Designing a minibinder for a bacterial GIY-YIG domain-containing protein

How can a helical binder grip a surface where tiny alanines sit among long, charged side chains? That is the problem posed by this mostly helical site on a bacterial GIY-YIG domain-containing protein, rich in arginine and lysine.

Target: MSWFVYIVECCDETLYCGITCDIARRLNEHNGTLSGGAKYTASRRPVRLVASAEVESRAEAARIEARIKKLPKRKKLNFIASLKQI

Starting 94-residue binder: SQKERDRRFVKRLIRKILRLLRKIEAGEVGEKKREEFLEAAFNLLVEIVRFIVDRPQFPDAELEGYFRLLALVEEGTPESIAEAIKILEKLLKQ

Folding the sequences together gives this model.
Amino acid sequence: MSWFVYIVECCDETLYCGITCDIARRLNEHNGTLSGGAKYTASRRPVRLVASAEVESRAEAARIEARIKKLPKRKKLNFIASLKQI
Amino acid sequence: SQKERDRRFVKRLIRKILRLLRKIEAGEVGEKKREEFLEAAFNLLVEIVRFIVDRPQFPDAELEGYFRLLALVEEGTPESIAEAIKILEKLLKQ
């Protein structure tokens, strides 16, 4: 099972970072075509995927999500892009 | 104080995780329930991480401890669960 860290941009241009095993399903949840989204994104629809990275495990995804949350907005996309250099 | 309230909240979550992991360690749950308890423990650890990551009263060393706990719970072997219990018990003493 593959795990991903992802960033969506909300309609107010704020960023939301999450983890999932299925990016397409998670985007539908955030945008309301499926149930189970997040409160933050539901009030800021539509959202769009702006970055993602496949990671080695669910625990690593959670660790990377925490690191991204600590970063200022302008550094979040650069950080996640650096993970794709495999 | 808010620091004391935040610490009490985190300890409450740690106690929930310990209850789940101790039942697994005791061997008193079937395979389906075992997976449910590991999933619940993992989600509670994620909740702790999300709560503390931007709160400076929680040192980086403690955050690294929760990252280690996430990996141990994901592995889910008897040995990794026993180690996770020891780490969580130590965290309760802080």
């Amino acid at each position: 099972m593959s795990w991903f860290v992802y960033i969506v941009e909300c309609c107010d241009e704020t960023l939301y970072c999450g983890i999932t095993c299925d990016i397409a399903r998670r985007l539908n949840e955030h945008n309301g075509t499926l149930s189970g989204g997040a409160k933050y994104t539901a009030s800021r629809r539509p959202v769009r995927l702006v970055a993602s990275a496949e990671v080695e495990s669910r625990a690593e995804a959670a660790r990377i999500e925490a690191r991204i949350k600590k970063l200022p907005k302008r550094k979040k996309l650069n950080f996640i892009a650096s993970l794709k250099q495999i | 104080s808010q620091k004391e309230r935040d610490r009490r909240f985190v300890k409450r979550l740690i106690r929930k995780i310990l209850r789940l992991l101790r039942k697994i360690e005791a061997g008193e749950v079937g395979e389906k329930k075992r997976e449910e308890f590991l999933e619940a423990a993992f989600n509670l650890l994620v909740e702790i991480v999300r709560f503390i990551v931007d709160r400076p009263q929680f040192p980086d060393a403690e955050l690294e401890g929760y990252f280690r706990l996430l990996a141990l719970v994901e592995e889910g072997t008897p040995e990794s669960i026993a180690e996770a219990i020891k780490i969580l018990e130590k965290l309760l003493k802080q």

Structures and outcomes alike are computed rather than measured, with each effect judged by comparing predicted interfaces.

At the start, the binder's second helix sets E39, F42 and N43 against target R58, pairs R50 with target E65, and rests V53 on target A66 and K70. Its third helix contributes D60, F67, L70 and E74. Each variant is made from and compared with the template, the best design so far. Residues belong to the binder unless marked as the target's.

Q: What does L70W do in the third helix?

A: It ranks far lower than the template. L70 rests against target A59, whereas the tryptophan variant cannot be placed reliably. The bulky ring probably needs more room than this close approach allows.

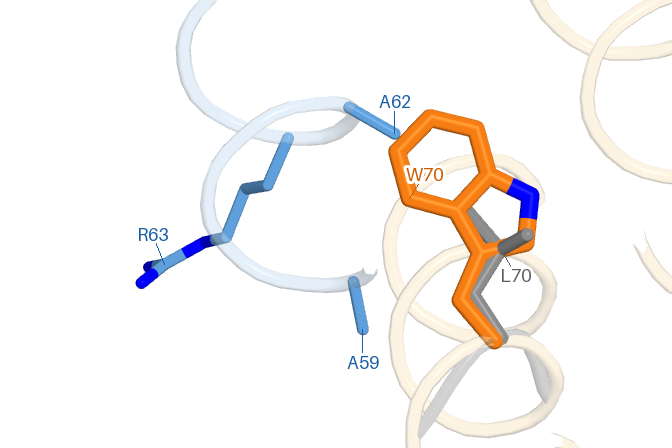
L70W overlaid on the template's pose near target A59, A62 and R63, with the old side chain gray, the new one orange and target residues blue. Dashes in these pictures mark polar contacts in a single prediction; the discussion ignores those that don't recur across predictions.

Q: How does E74K, a turn farther along, fare?

A: It underperforms badly in silico. E74 hydrogen-bonds to target S57 and the backbone of target R58 and A59; with lysine, no dependable pose emerges. Backbone NH groups at the start of a helix welcome a carboxylate, a role lysine presumably cannot fill.

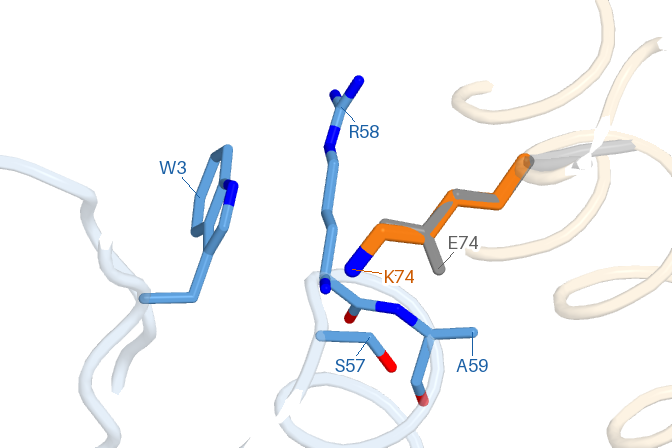
E74K overlaid on the template's pose near target W3, S57, R58 and A59.

Q: What about A41V in the second helix with F67L in the third?

A: The pair ranks higher and becomes the template. F67 lay against target R63 and A66. Leucine keeps the contact with target R63, which also gains a salt bridge from E64. Position 41 has no lasting target contact before or after. A smaller residue at 67 may let the charges meet, but neither edit can be credited alone.

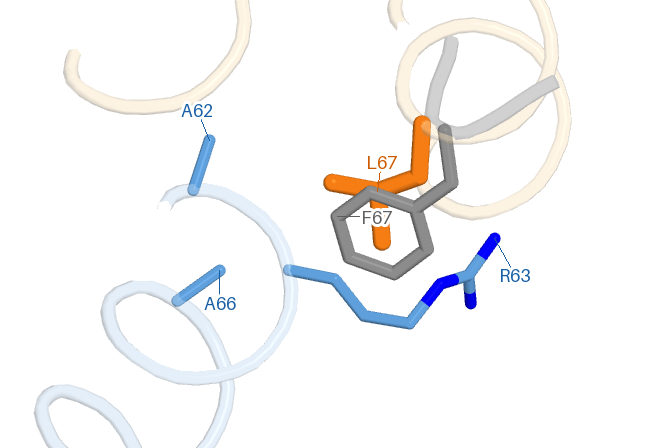
F67L with target A62, R63 and A66.

Q: How does F42M in the second helix compare?

A: It outperforms the template in silico and is carried forward. Phenylalanine touched target R58 and A59, while methionine keeps only the arginine. E74 loses packing against target A59, but R50 gains packing against target E65, and L67 against target A62. The flexible chain may let both helices settle more comfortably.

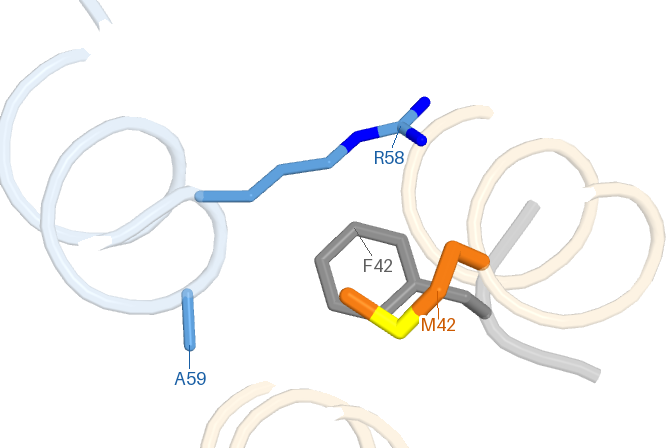
F42M with target R58 and A59.

Q: What follows from K33E in the second helix and D60N in the third?

A: The variant ranks far lower. The salt bridge from D60 to target K70 dwindles to a glancing contact, while position 33 has no steady partner either way. Packing of L67 on target A62 and of E74 on target R58 also disappears. The lost charge pair is a plausible cause, though K33E may contribute.

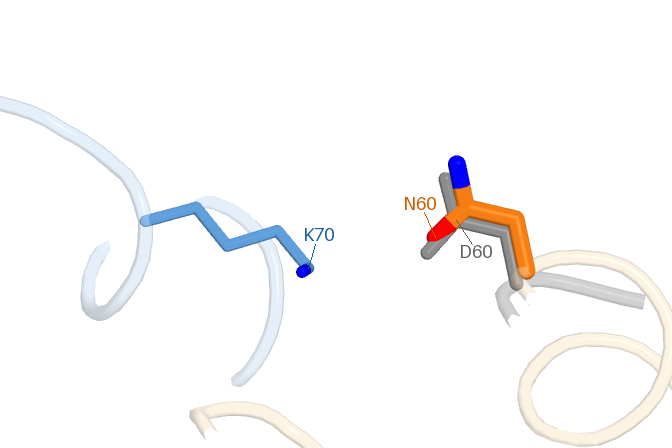
D60N with target K70.

Q: What happens when L67M accompanies L70W?

A: This is computed to be strongly unfavorable. The leucines covered target A59, A62 and R63, and their replacements leave the binder's placement uncertain. L70W was already damaging alone, and methionine next to it brings no rescue.

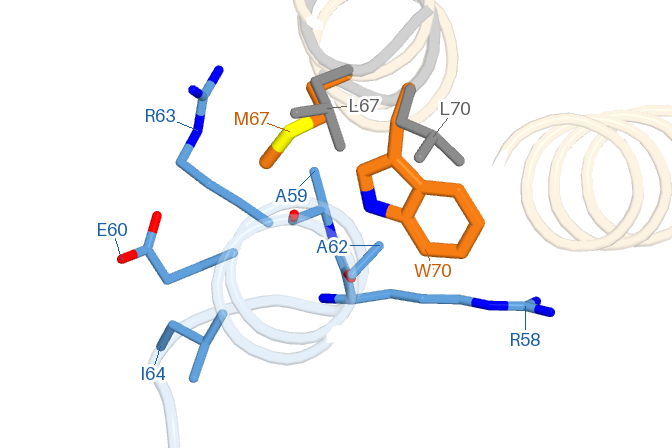
L67M and L70W overlaid on the template's pose near target A59, A62 and R63.

Q: Where do N43E and V46I, both in the second helix, leave the design?

A: It ranks much lower. N43 hydrogen-bonded to target R58, and V46 grazed target I19, R58 and A62; the variant has no trustworthy pose. Glutamate looks like a natural partner for arginine, but either enlarged side chain might spoil the fit.

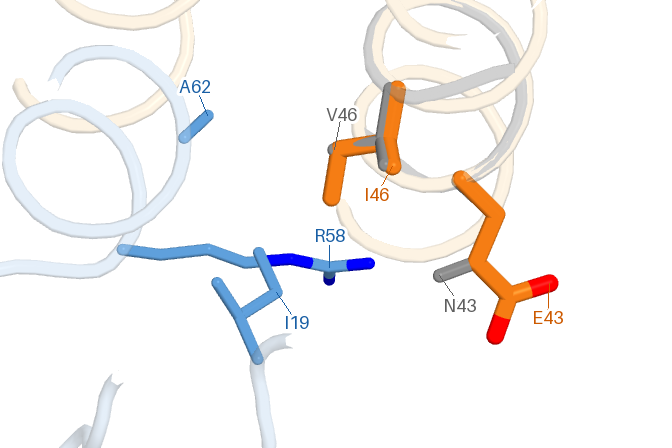
N43E and V46I overlaid on the template's pose near target I19, R58 and A62.

Q: What is the effect of E74N?

A: It is computed to be highly unfavorable. Glutamate reached the backbone of target R58 and A59, but asparagine yields no convincing complex. Being polar is apparently insufficient here, as asparagine lacks both the reach and the negative charge.

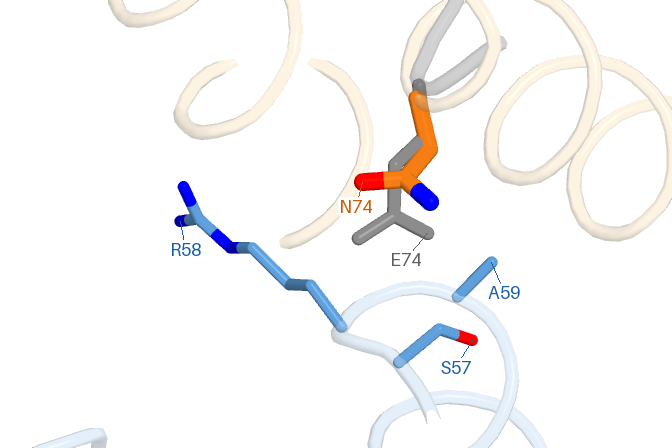
E74N overlaid on the template's pose near target S57, R58 and A59.

Q: How do E39V and R50Q perform in the second helix?

A: Together they rank lower. Valine trades the salt bridge with target R58 for a faint touch, and glutamine replaces the bridge to target E65 with a hydrogen bond. That bond, and removal of a positive charge near target K69, may cushion the loss.

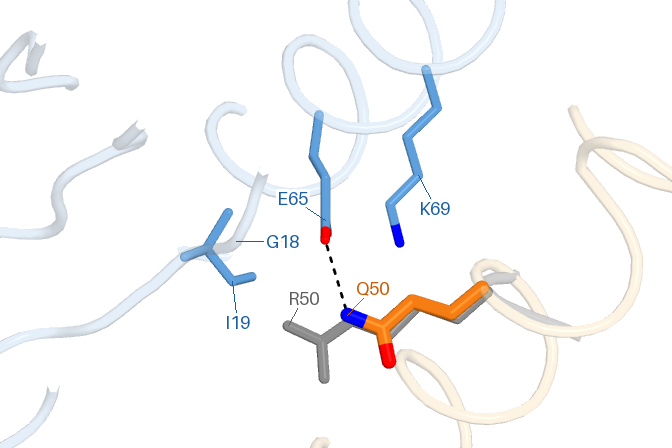
R50Q with target G18, I19, E65 and K69.

Q: What if L67F restores the original ring alongside E74M?

A: The variant underperforms severely in silico. L67 contacted target A62 and R63, and E74 held the target backbone; now the pose is unresolved. Phenylalanine was tolerated at the start, so suspicion falls on the missing carboxylate, though the edits are not separated here.

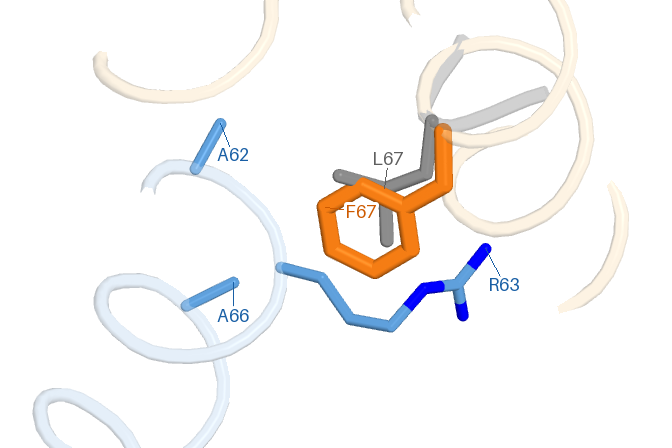
L67F overlaid on the template's pose near target A62, R63 and A66.

Q: What does E64F do in the third helix?

A: It ranks far lower. E64 formed a salt bridge with target R63, whereas phenylalanine finds no steady partner. The binder shifts, losing the packing of R50, L67 and E74 against target E65, A62 and R58, respectively. This suggests that the bridge helps align the wider interface.

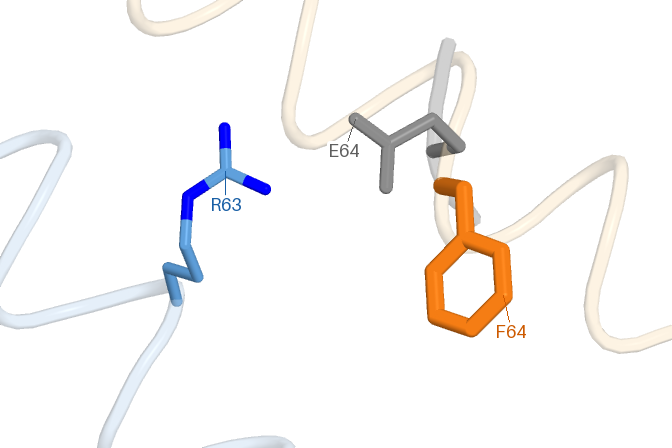
E64F with target R63.

Q: How do the neighboring edits L70D and A71D fare?

A: They are computed to be very unfavorable. L70 pressed against target A59 and A71 brushed it, but the aspartates give no reliable placement. Even on a positive surface, burying carboxylates against a methyl group probably costs hydration with little in return.

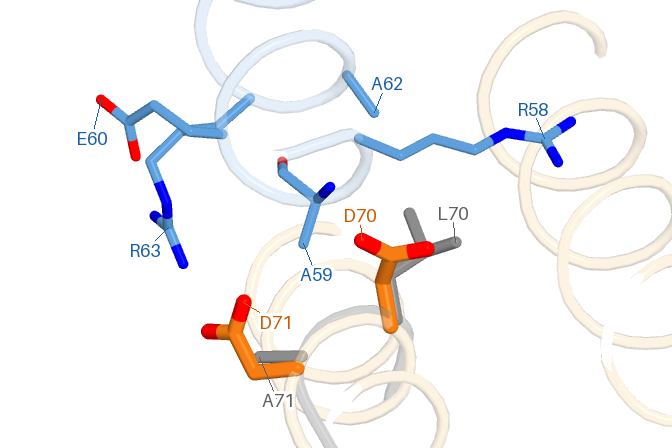
L70D and A71D overlaid on the template's pose near target R58, A59, E60, A62 and R63.

Q: What comes of A40S in the second helix with L67I?

A: The pair underperforms by a wide margin in silico. Isoleucine keeps leucine's contact with target R63 but loses target A62, and neither residue at 40 steadily touches the target. These contacts hardly explain so large a drop, although both new residues generally suit helices less well.

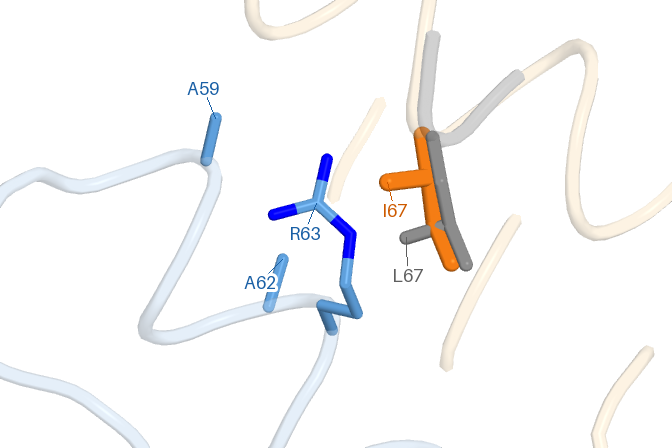
L67I with target A59, A62 and R63.

Q: Where does E74Y rank?

A: It ranks far lower. Glutamate's hydrogen bonds to the backbone of target R58 and A59 give way to an uncertain pose. Tyrosine's neutral hydroxyl, carried on a large ring, seems a poor substitute for a carboxylate.

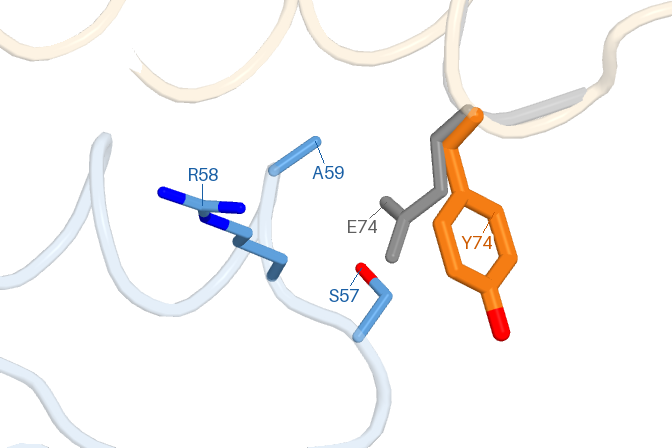
E74Y overlaid on the template's pose near target S57, R58 and A59.

Q: What is the result of E39K with M42Q?

A: The combination is computed to be strongly unfavorable. E39 paired with target R58 while M42 lay against it, and the variant has no dependable pose. Lysine may repel the arginine, and glutamine may offer poorer nonpolar packing.

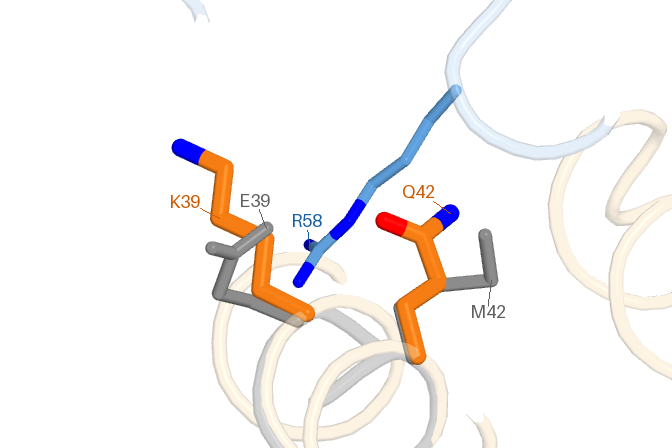
E39K and M42Q overlaid on the template's pose near target R58.

Q: How does M42A with R50D compare?

A: It underperforms heavily in silico. M42 touched target R58 and R50 bridged to target E65; the edited binder cannot be positioned with confidence. Alanine probably leaves a gap, while aspartate would face a like charge, and either could be responsible.

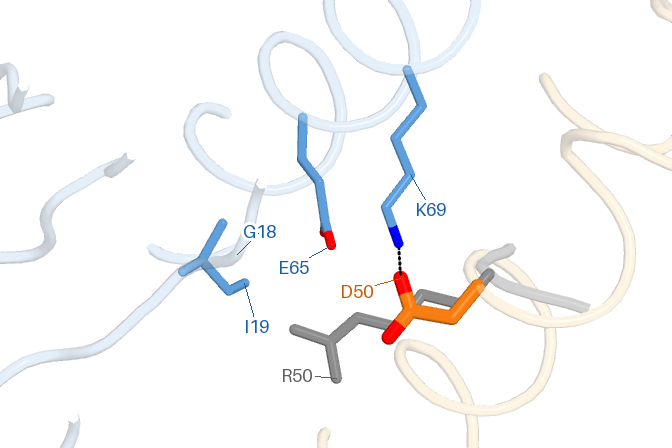
R50D overlaid on the template's pose near target G18, I19, E65 and K69.

The best design overall carries A41V, F42M and F67L. It ranks higher than the start, and its interface is predicted with confidence.

Final binder: SQKERDRRFVKRLIRKILRLLRKIEAGEVGEKKREEFLEAVMNLLVEIVRFIVDRPQFPDAELEGYLRLLALVEEGTPESIAEAIKILEKLLKQ

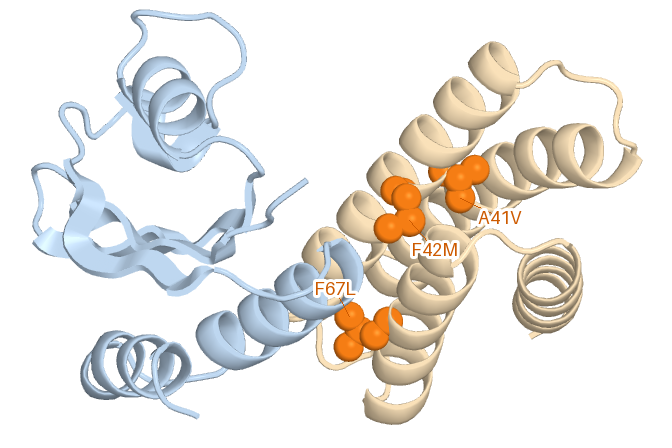
The final complex, with the target pale blue, the binder pale orange and side chains that differ from the start as orange spheres.

The predictions favor a compact nonpolar center surrounded by matched charges. Single edits make the clearest case for glutamate at 74, meeting the backbone of target R58 and A59, glutamate at 64, pairing with target R63, and methionine over phenylalanine at 42. Paired edits give less direct support to E39 and N43 at target R58, R50 at target E65, and D60 at target K70.

Over target A59 and A62, the predictions favor leucines at 70 and 67. V53 adds packing against target A66, K69 and K70, though no variant tests it. The changes to avoid are tryptophan at 70, acids at 70 and 71 together, replacing E74, and removing or reversing the charges that pair with the target.